Q: A phenylalanine on a loop of the target, a bacterial cupin, meets both CDR1 and CDR3 of a designed nanobody.

Target sequence: MRITRKGEFPGFPGSPDNFTGDVTFTDIYMTDEPGRIVGGTVKFSAGARTHWHSHPFGQILIVTEGTGWTQCEGQERVEINEGDIITCPSDIRHWHGATSATGMTHIAVAEGIDGAYADWQEPVTDEQYLN

Starting nanobody: QVQLVESGGGLVQAGDSLRLSCAASGLTASSFEMGWFRQAPGREREFVASIYWTGISTYGTDSVKGRFAISRDNAKNTMYLQMNSLKPEDTAVYYCAAVDFLNNLKDMKYWGQGTQVTVSS

Folding the sequences together gives this model.
């Protein structure tokens, strides 16, 4: 059994290859082989969001603080709030992040296979984000 | 600037052990998964093992499981590959690599120059 104590993880900024704006991973977690679960606690400053991306086996988001937005391709942007649980379907392009006015923190958990967790794609434009 | 520098390669006999090191600089260690790949002459580059900041690791083929052990010293920003019970088929150039967290292992962003490991019969 492995326990990561609060404050042990030093954190790191989200890569500009995958995120727009100020994003911090404050924790990461994963199962050992043969487990395939990977995740992180992700803090988005106001205006920050992921690029468009998809997951081969879907993704679960749990909003732990603040208010954010999410959108599946072909659908309208939706507000998500503290305590909400979002189940993102497999292989559907989506994005998520904070609102333009306030920050947001969520847990994200996904399943990978053979080291493939997500297909990261183009940035979400300001027009798409604010629509 | 990110740099990955391998060391510890050489010529050994079958059954011997070797320890490879990869010193990393210019990166925030907690944000990267690090790994080892190898390429034998006339073959495609092959995934050997990878390791997260947490120490959780993944191994490529069954032929390396139980013989090779990846480890990481976060204070030194250095990754190791302990290779035991070496076989002639382990002969290859071994590359250190790194990729941003949650990116695919095949899409390694940074690469070292490689270190030769030669295992004679």
């Amino acid at each position: 059994m492995r326990i990561t104590r609060k404050g042990e993880f030093p954190g790191f900024p989200g890569s500009p290859d995958n995120f727009t704006g100020d994003v911090t991973f404050t924790d990461i977690y994963m199962t050992d082989e043969p487990g395939r679960i990977v995740g992180g606690t992700v803090k988005f400053s106001a205006g920050a969001r992921t690029h468009w991306h998809s997951h081969p086996f879907g993704q679960i988001l749990i909003v732990t603080e603040g208010t954010g937005w999410t959108q599946c391709e072909g659908q309208e942007r939706v507000e998500i709030n503290e305590g909400d649980i979002i189940t993102c379907p497999s292989d559907i392009r989506h994005w998520h992040g904070a609102t333009s006015a306030t920050g947001m923190t969520h847990i994200a958990v996904a399943e990978g296979i053979d080291g493939a967790y997500a297909d990261w794609q183009e940035p979400v434009t300001d027009e798409q984000y604010l629509n | 600037q990110v740099q990955l520098v391998e060391s510890g390669g050489g010529l050994v006999q079958a059954g011997d052990s070797l320890r490879l090191s990869c010193a990393a600089s210019g990166l925030t260690a907690s944000s990267f998964e690090m790994g080892w790949f190898r390429q034998a002459p006339g073959r495609e580059r092959e995934f050997v093992a990878s390791i997260y900041w947490t120490g959780i690791s993944t191994y490529g083929t069954d032929s390396v499981k139980g013989r090779f052990a990846i480890s990481r010293d976060n204070a030194k920003n250095t990754m190791y590959l302990q290779m035991n019970s070496l076989k002639p088929e382990d002969t290859a150039v071994y590359y250190c690599a790194a990729v941003d967290f949650l990116n695919n292992l095949k899409d390694m962003k940074y690469w070292g120059q490689g270190t030769q490991v030669t295992v004679s019969s």

How do the two fit together?

A: With each chain numbered sequentially, rather than by an antibody scheme, that residue is target F12. Binder S31 rests against it, and binder F101 sits among target F12, F25, I28, M30 and V38. CDR2 also covers nonpolar surface, while CDR3 adds polar contacts. The interfaces are computer models, and every effect on binding is predicted from them, not measured.

Q: Can a mutant with S to A at position 30 and W to Y at position 53 out-bind the starting design?

A: Yes, it is predicted to, and it becomes the incumbent, the design that further edits build on. In CDR1, A30 gives up serine's hydrogen bond to the target's G11 backbone but touches F12 as well as F9. In CDR2, the smaller Y53 keeps target F9 and loses P10. Neither edit can be credited alone.

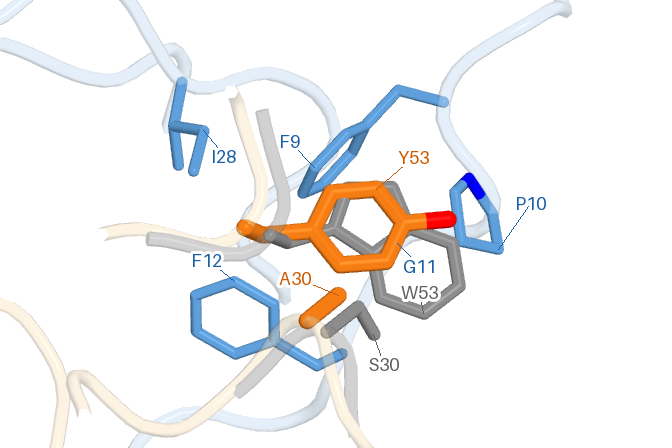
S to A at position 30 and W to Y at position 53, with old side chains gray, new ones orange, and target residues including F9, P10 and F12 blue. These views use one predicted model apiece and draw its polar contacts as dashes; the discussion ignores those that don't recur across predictions.

Q: How does S to Y at position 31 stack up against the incumbent?

A: Far behind it in predicted binding. The small CDR1 serine lies against target F12, and the mutant has no reliable modelled placement. A bulky ring may not fit there.

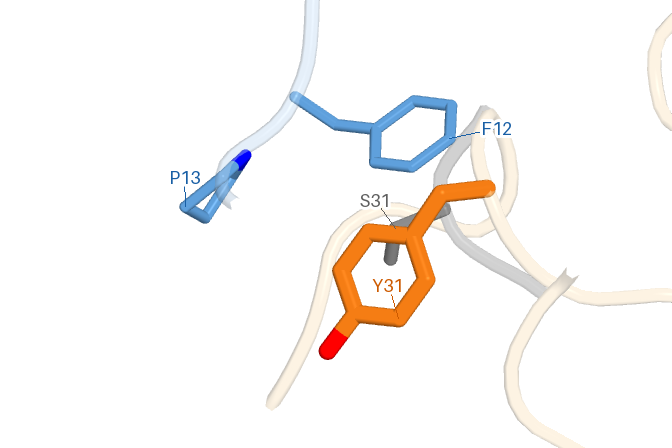
S to Y at position 31, beside target F12 and P13.

Q: Should D to E at position 100 be avoided?

A: Not necessarily; it is predicted to be neutral, so D stays. This CDR3 residue loses its hydrogen bond to target S15 but still touches it, and its negative charge remains near target D17. Elsewhere, binder I56 gains contact with target R2.

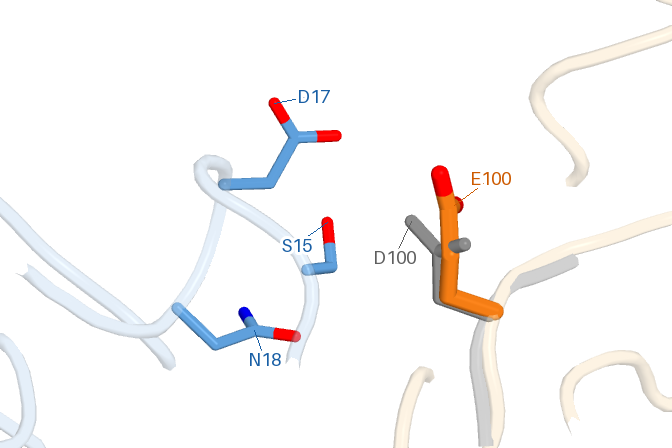
D to E at position 100, near target S15, D17 and N18.

Q: Can L to H at position 102 beat the incumbent?

A: No, its predicted binding falls short. In CDR3, leucine lies against target F25 and V38. Histidine trades these for target Y117 while keeping the backbone hydrogen bond to W120, perhaps because a polar ring suits that greasy patch poorly. Binder Y52 also loses target Y117, and binder N103 its bond to target N18.

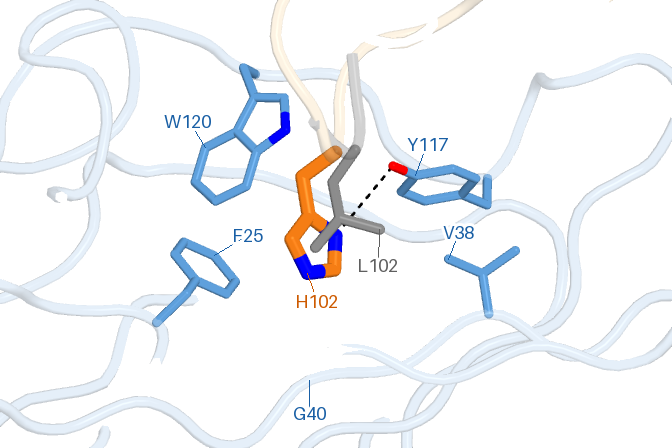
L to H at position 102, with target F25, V38, Y117 and W120.

Q: How does L to I at position 102 compare?

A: It is predicted to fall far behind. Where leucine meets target F25 and V38, the mutant yields no trustworthy arrangement. Both side chains are greasy, so isoleucine's branching next to the backbone may be the trouble.

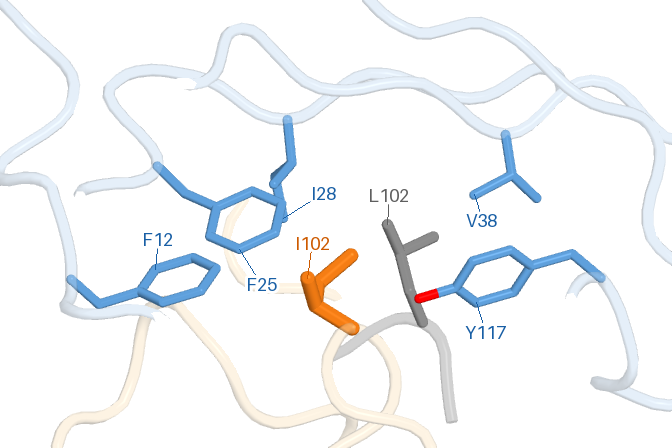
L to I at position 102, with target F12, F25, I28 and V38.

Q: Should S to A at position 31 be avoided?

A: In this incumbent, yes; predicted binding drops. Serine touches target F12, but the mutant's placement is too uncertain for contacts to explain the loss.

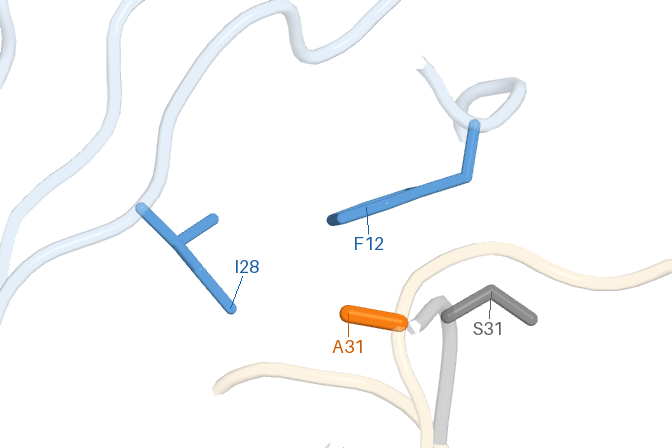
S to A at position 31, near target F12 and I28.

Q: Can I to L at position 56 out-bind the incumbent?

A: No, the prediction is a tie, and I stays. This CDR2 side chain keeps target D32 and swaps M30 for E33, apparently an even trade.

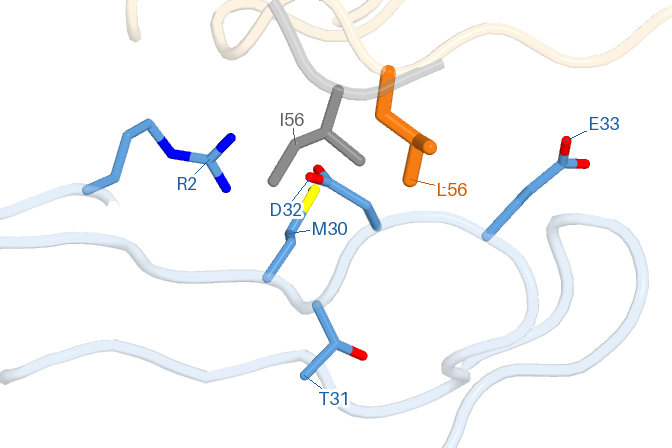
I to L at position 56, beside target M30, D32 and E33.

Q: Where does a mutant with S to K at position 57 and N to H at position 103 stand?

A: Far behind the incumbent, as modelled. S57 in CDR2 only grazes target E33, whereas N103 in CDR3 hydrogen-bonds to target N18. That makes position 103 the likelier culprit, but the edits come together and the mutant has no dependable structure.

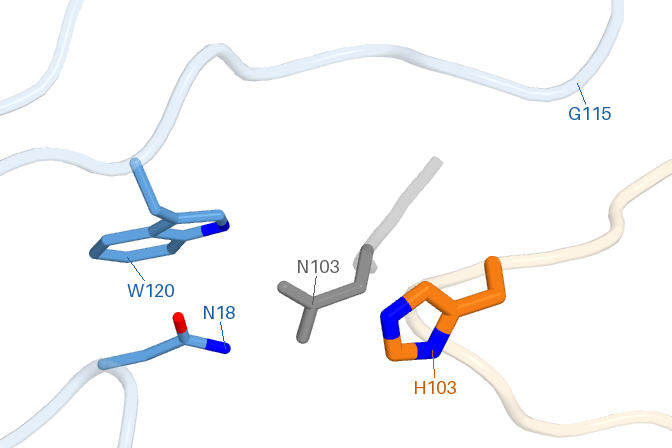
N to H at position 103, with target N18, G115 and W120.

Q: Should pairing N to Y at position 104 with K to W at position 109 be avoided?

A: Yes, computed binding drops sharply. In CDR3, N104 touches target A116 and hydrogen-bonds to the backbone of Y117 and A118, while K109 forms a salt bridge with target D17. The mutant cannot be placed reliably. Large aromatics probably forfeit those polar links, though the blame cannot be divided.

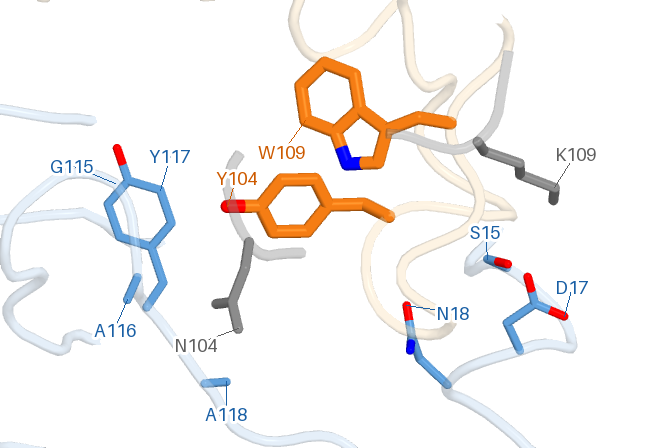
N to Y at position 104 and K to W at position 109, laid onto the earlier design's pose, near target D17, A116, Y117 and A118.

Q: Can S to N at position 31 beat the incumbent?

A: No, it is expected to bind less well. No credible arrangement replaces serine's contact with target F12. Asparagine may be too large beside that ring.

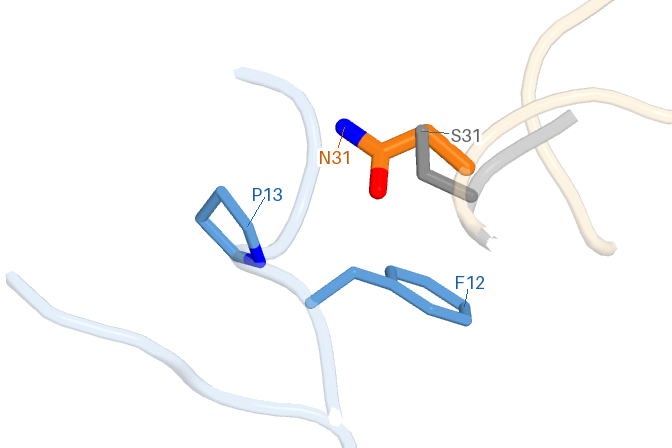
S to N at position 31, beside target F12 and P13.

Q: How does L to G at position 102 stack up?

A: Ahead in predicted binding, so it becomes the incumbent. Glycine gives up target F25 and V38 and keeps only the backbone hydrogen bond to W120. Lost contacts don't explain a gain; possibly glycine's flexibility lets CDR3 settle more comfortably.

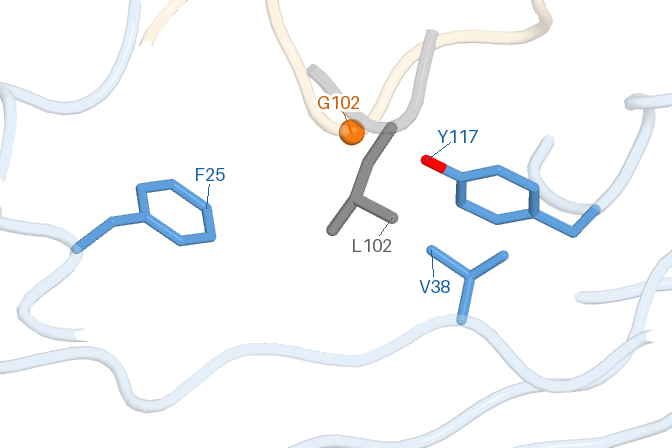
L to G at position 102, with target F25, V38 and Y117.

Q: Is N to Y at position 103 one to avoid?

A: Yes, modelled binding drops. In this incumbent, asparagine only brushes target N18, Y117 and W120. Tyrosine gains a hydrogen bond to target D17, but binder A30 loses target F12, suggesting that the larger ring shifts the nanobody.

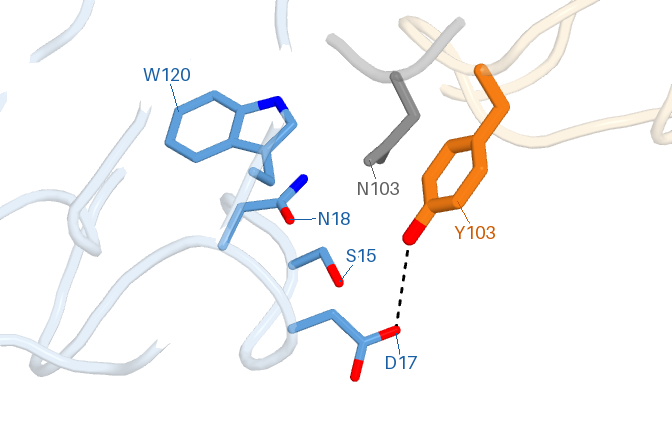
N to Y at position 103, near target D17, N18 and W120.

Q: Can I to V at position 56 with D to Y at position 100 out-bind the incumbent?

A: Yes, by prediction it can, and both edits carry forward. V56 keeps target M30 and D32 but loses T31. Y100 still touches target S15, without the hydrogen bond, and binder Y53 gains target P10. Removing a negative charge near target D17 plausibly helps, though neither edit is tested alone.

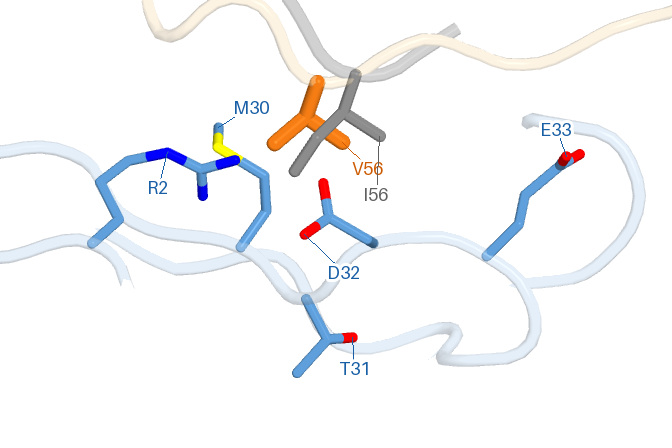
I to V at position 56, beside target M30, T31 and D32.

Q: How does going back, G to L at position 102, compare?

A: It is predicted to trail the incumbent. Leucine recovers target F25 and V38, binder Y100 gains contacts with target G14 and S15, and binder F101 reaches target M30. Glycine nevertheless comes out ahead again, so added contacts are a poor guide here.

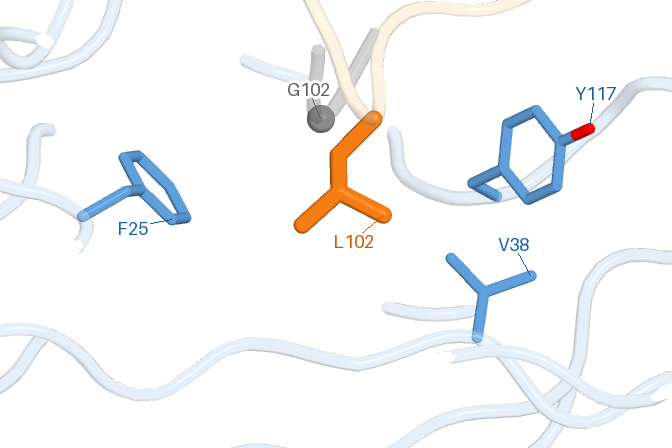
G to L at position 102, with target F25, V38 and Y117.

Q: Should N to L at position 103 be avoided?

A: Yes, predicted binding falls steeply. Asparagine hydrogen-bonds to target N18, whereas leucine merely skims N18, G115 and W120. The two are similar in size, which points to the polar amide as what matters. A new backbone hydrogen bond between binder T54 and target R2 does not compensate.

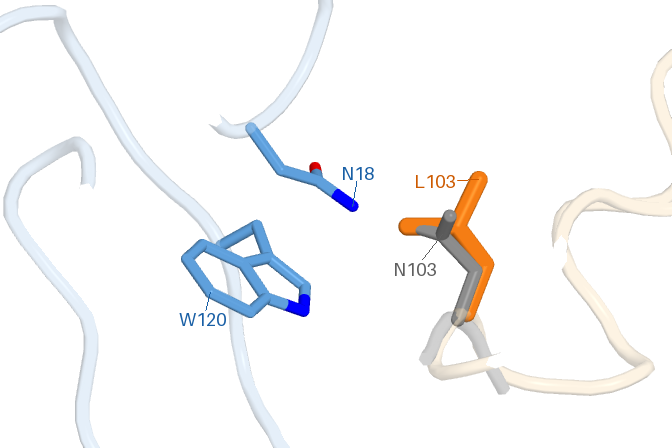
N to L at position 103, near target N18 and W120.

Q: Can A to S at position 30 beat the incumbent?

A: No, they tie in the predictions, so A stays. Both touch target F9 and P10, and serine restores the hydrogen bond to the G11 backbone. That bond may only repay the cost of taking the hydroxyl out of water.

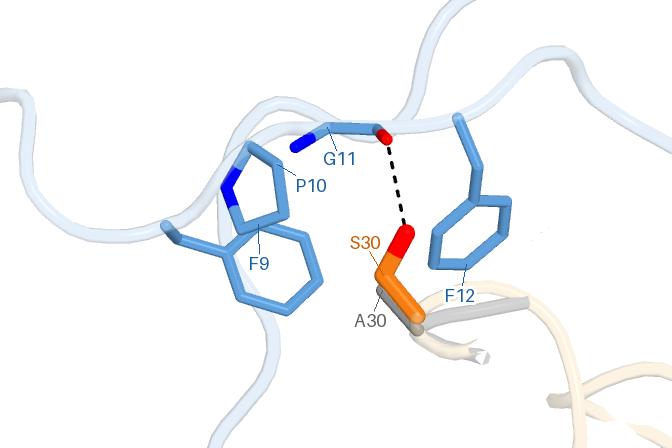
A to S at position 30, beside target F9, P10 and G11.

Q: How does S to A at position 31 stack up against the present incumbent?

A: Ahead of it in computed binding, and the edit is kept. Alanine touches target F12 as serine does, and binder Y100 gains target P13. The same edit loses before positions 56, 100 and 102 change, so a methyl group seems to suit this aromatic surface only in certain surroundings.

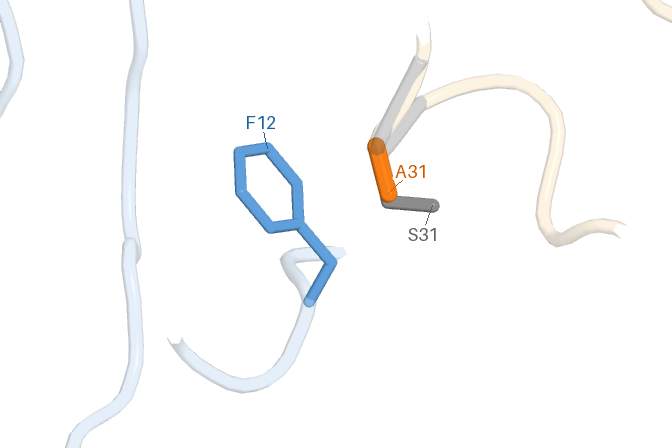
S to A at position 31, beside target F12.

Q: Should T to I at position 54 with N to Y at position 103 be avoided?

A: Yes, binding is predicted to drop. In CDR2, I54 adds target F9, Y29 and a backbone bond with R2 to threonine's contacts with I28 and M30. Y103 bonds to target S15 and D17 instead of N18, and binder A30 gains target P10. However, binder Y100 loses target P13, and binder N104 loses its bonds to the target backbone at Y117 and A118. Tyrosine also hurts alone, making it the likelier cause.

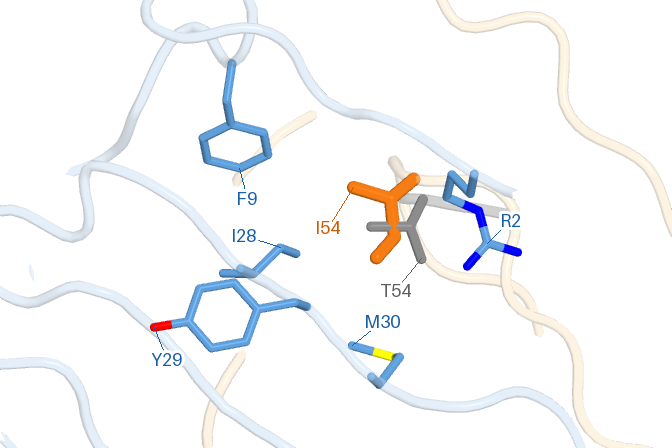
T to I at position 54, with target R2, F9, I28, Y29 and M30.

Q: Which design is best overall?

A: The incumbent carrying A30, A31, Y53, V56, Y100 and G102. It is predicted to bind far better than the start, with a confidently modelled interface.

Final nanobody: QVQLVESGGGLVQAGDSLRLSCAASGLTAAAFEMGWFRQAPGREREFVASIYYTGVSTYGTDSVKGRFAISRDNAKNTMYLQMNSLKPEDTAVYYCAAVYFGNNLKDMKYWGQGTQVTVSS

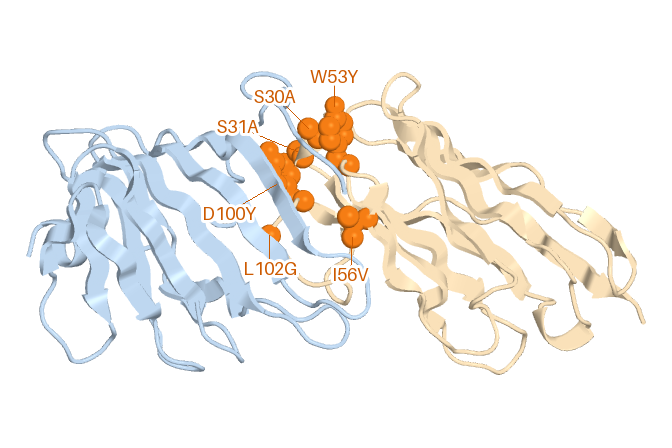
The whole final complex, with the target pale blue, the binder pale orange, and side chains that differ from the start as orange spheres.

Q: What does this target want from a binder?

A: The predictions favor covering its nonpolar surface. Binder F101, never edited, sits among target F12, F25, I28 and V38, while binder Y52, Y53, T54 and V56 cover target F9, P10, I28 and M30. CDR1 does best with small residues: A or S at position 30, and at position 31 whichever of the two suits the rest of the design.

In CDR3, they favor G at position 102 and N at position 103, facing target N18. Uncharged Y100 does well, at least alongside V56. Binder N104 and L105 hold the target's backbone, and binder K109 pairs with target D17.

They disfavor Y or N at position 31, H or I at position 102, Y or L at position 103, and aromatics at positions 104 and 109 together.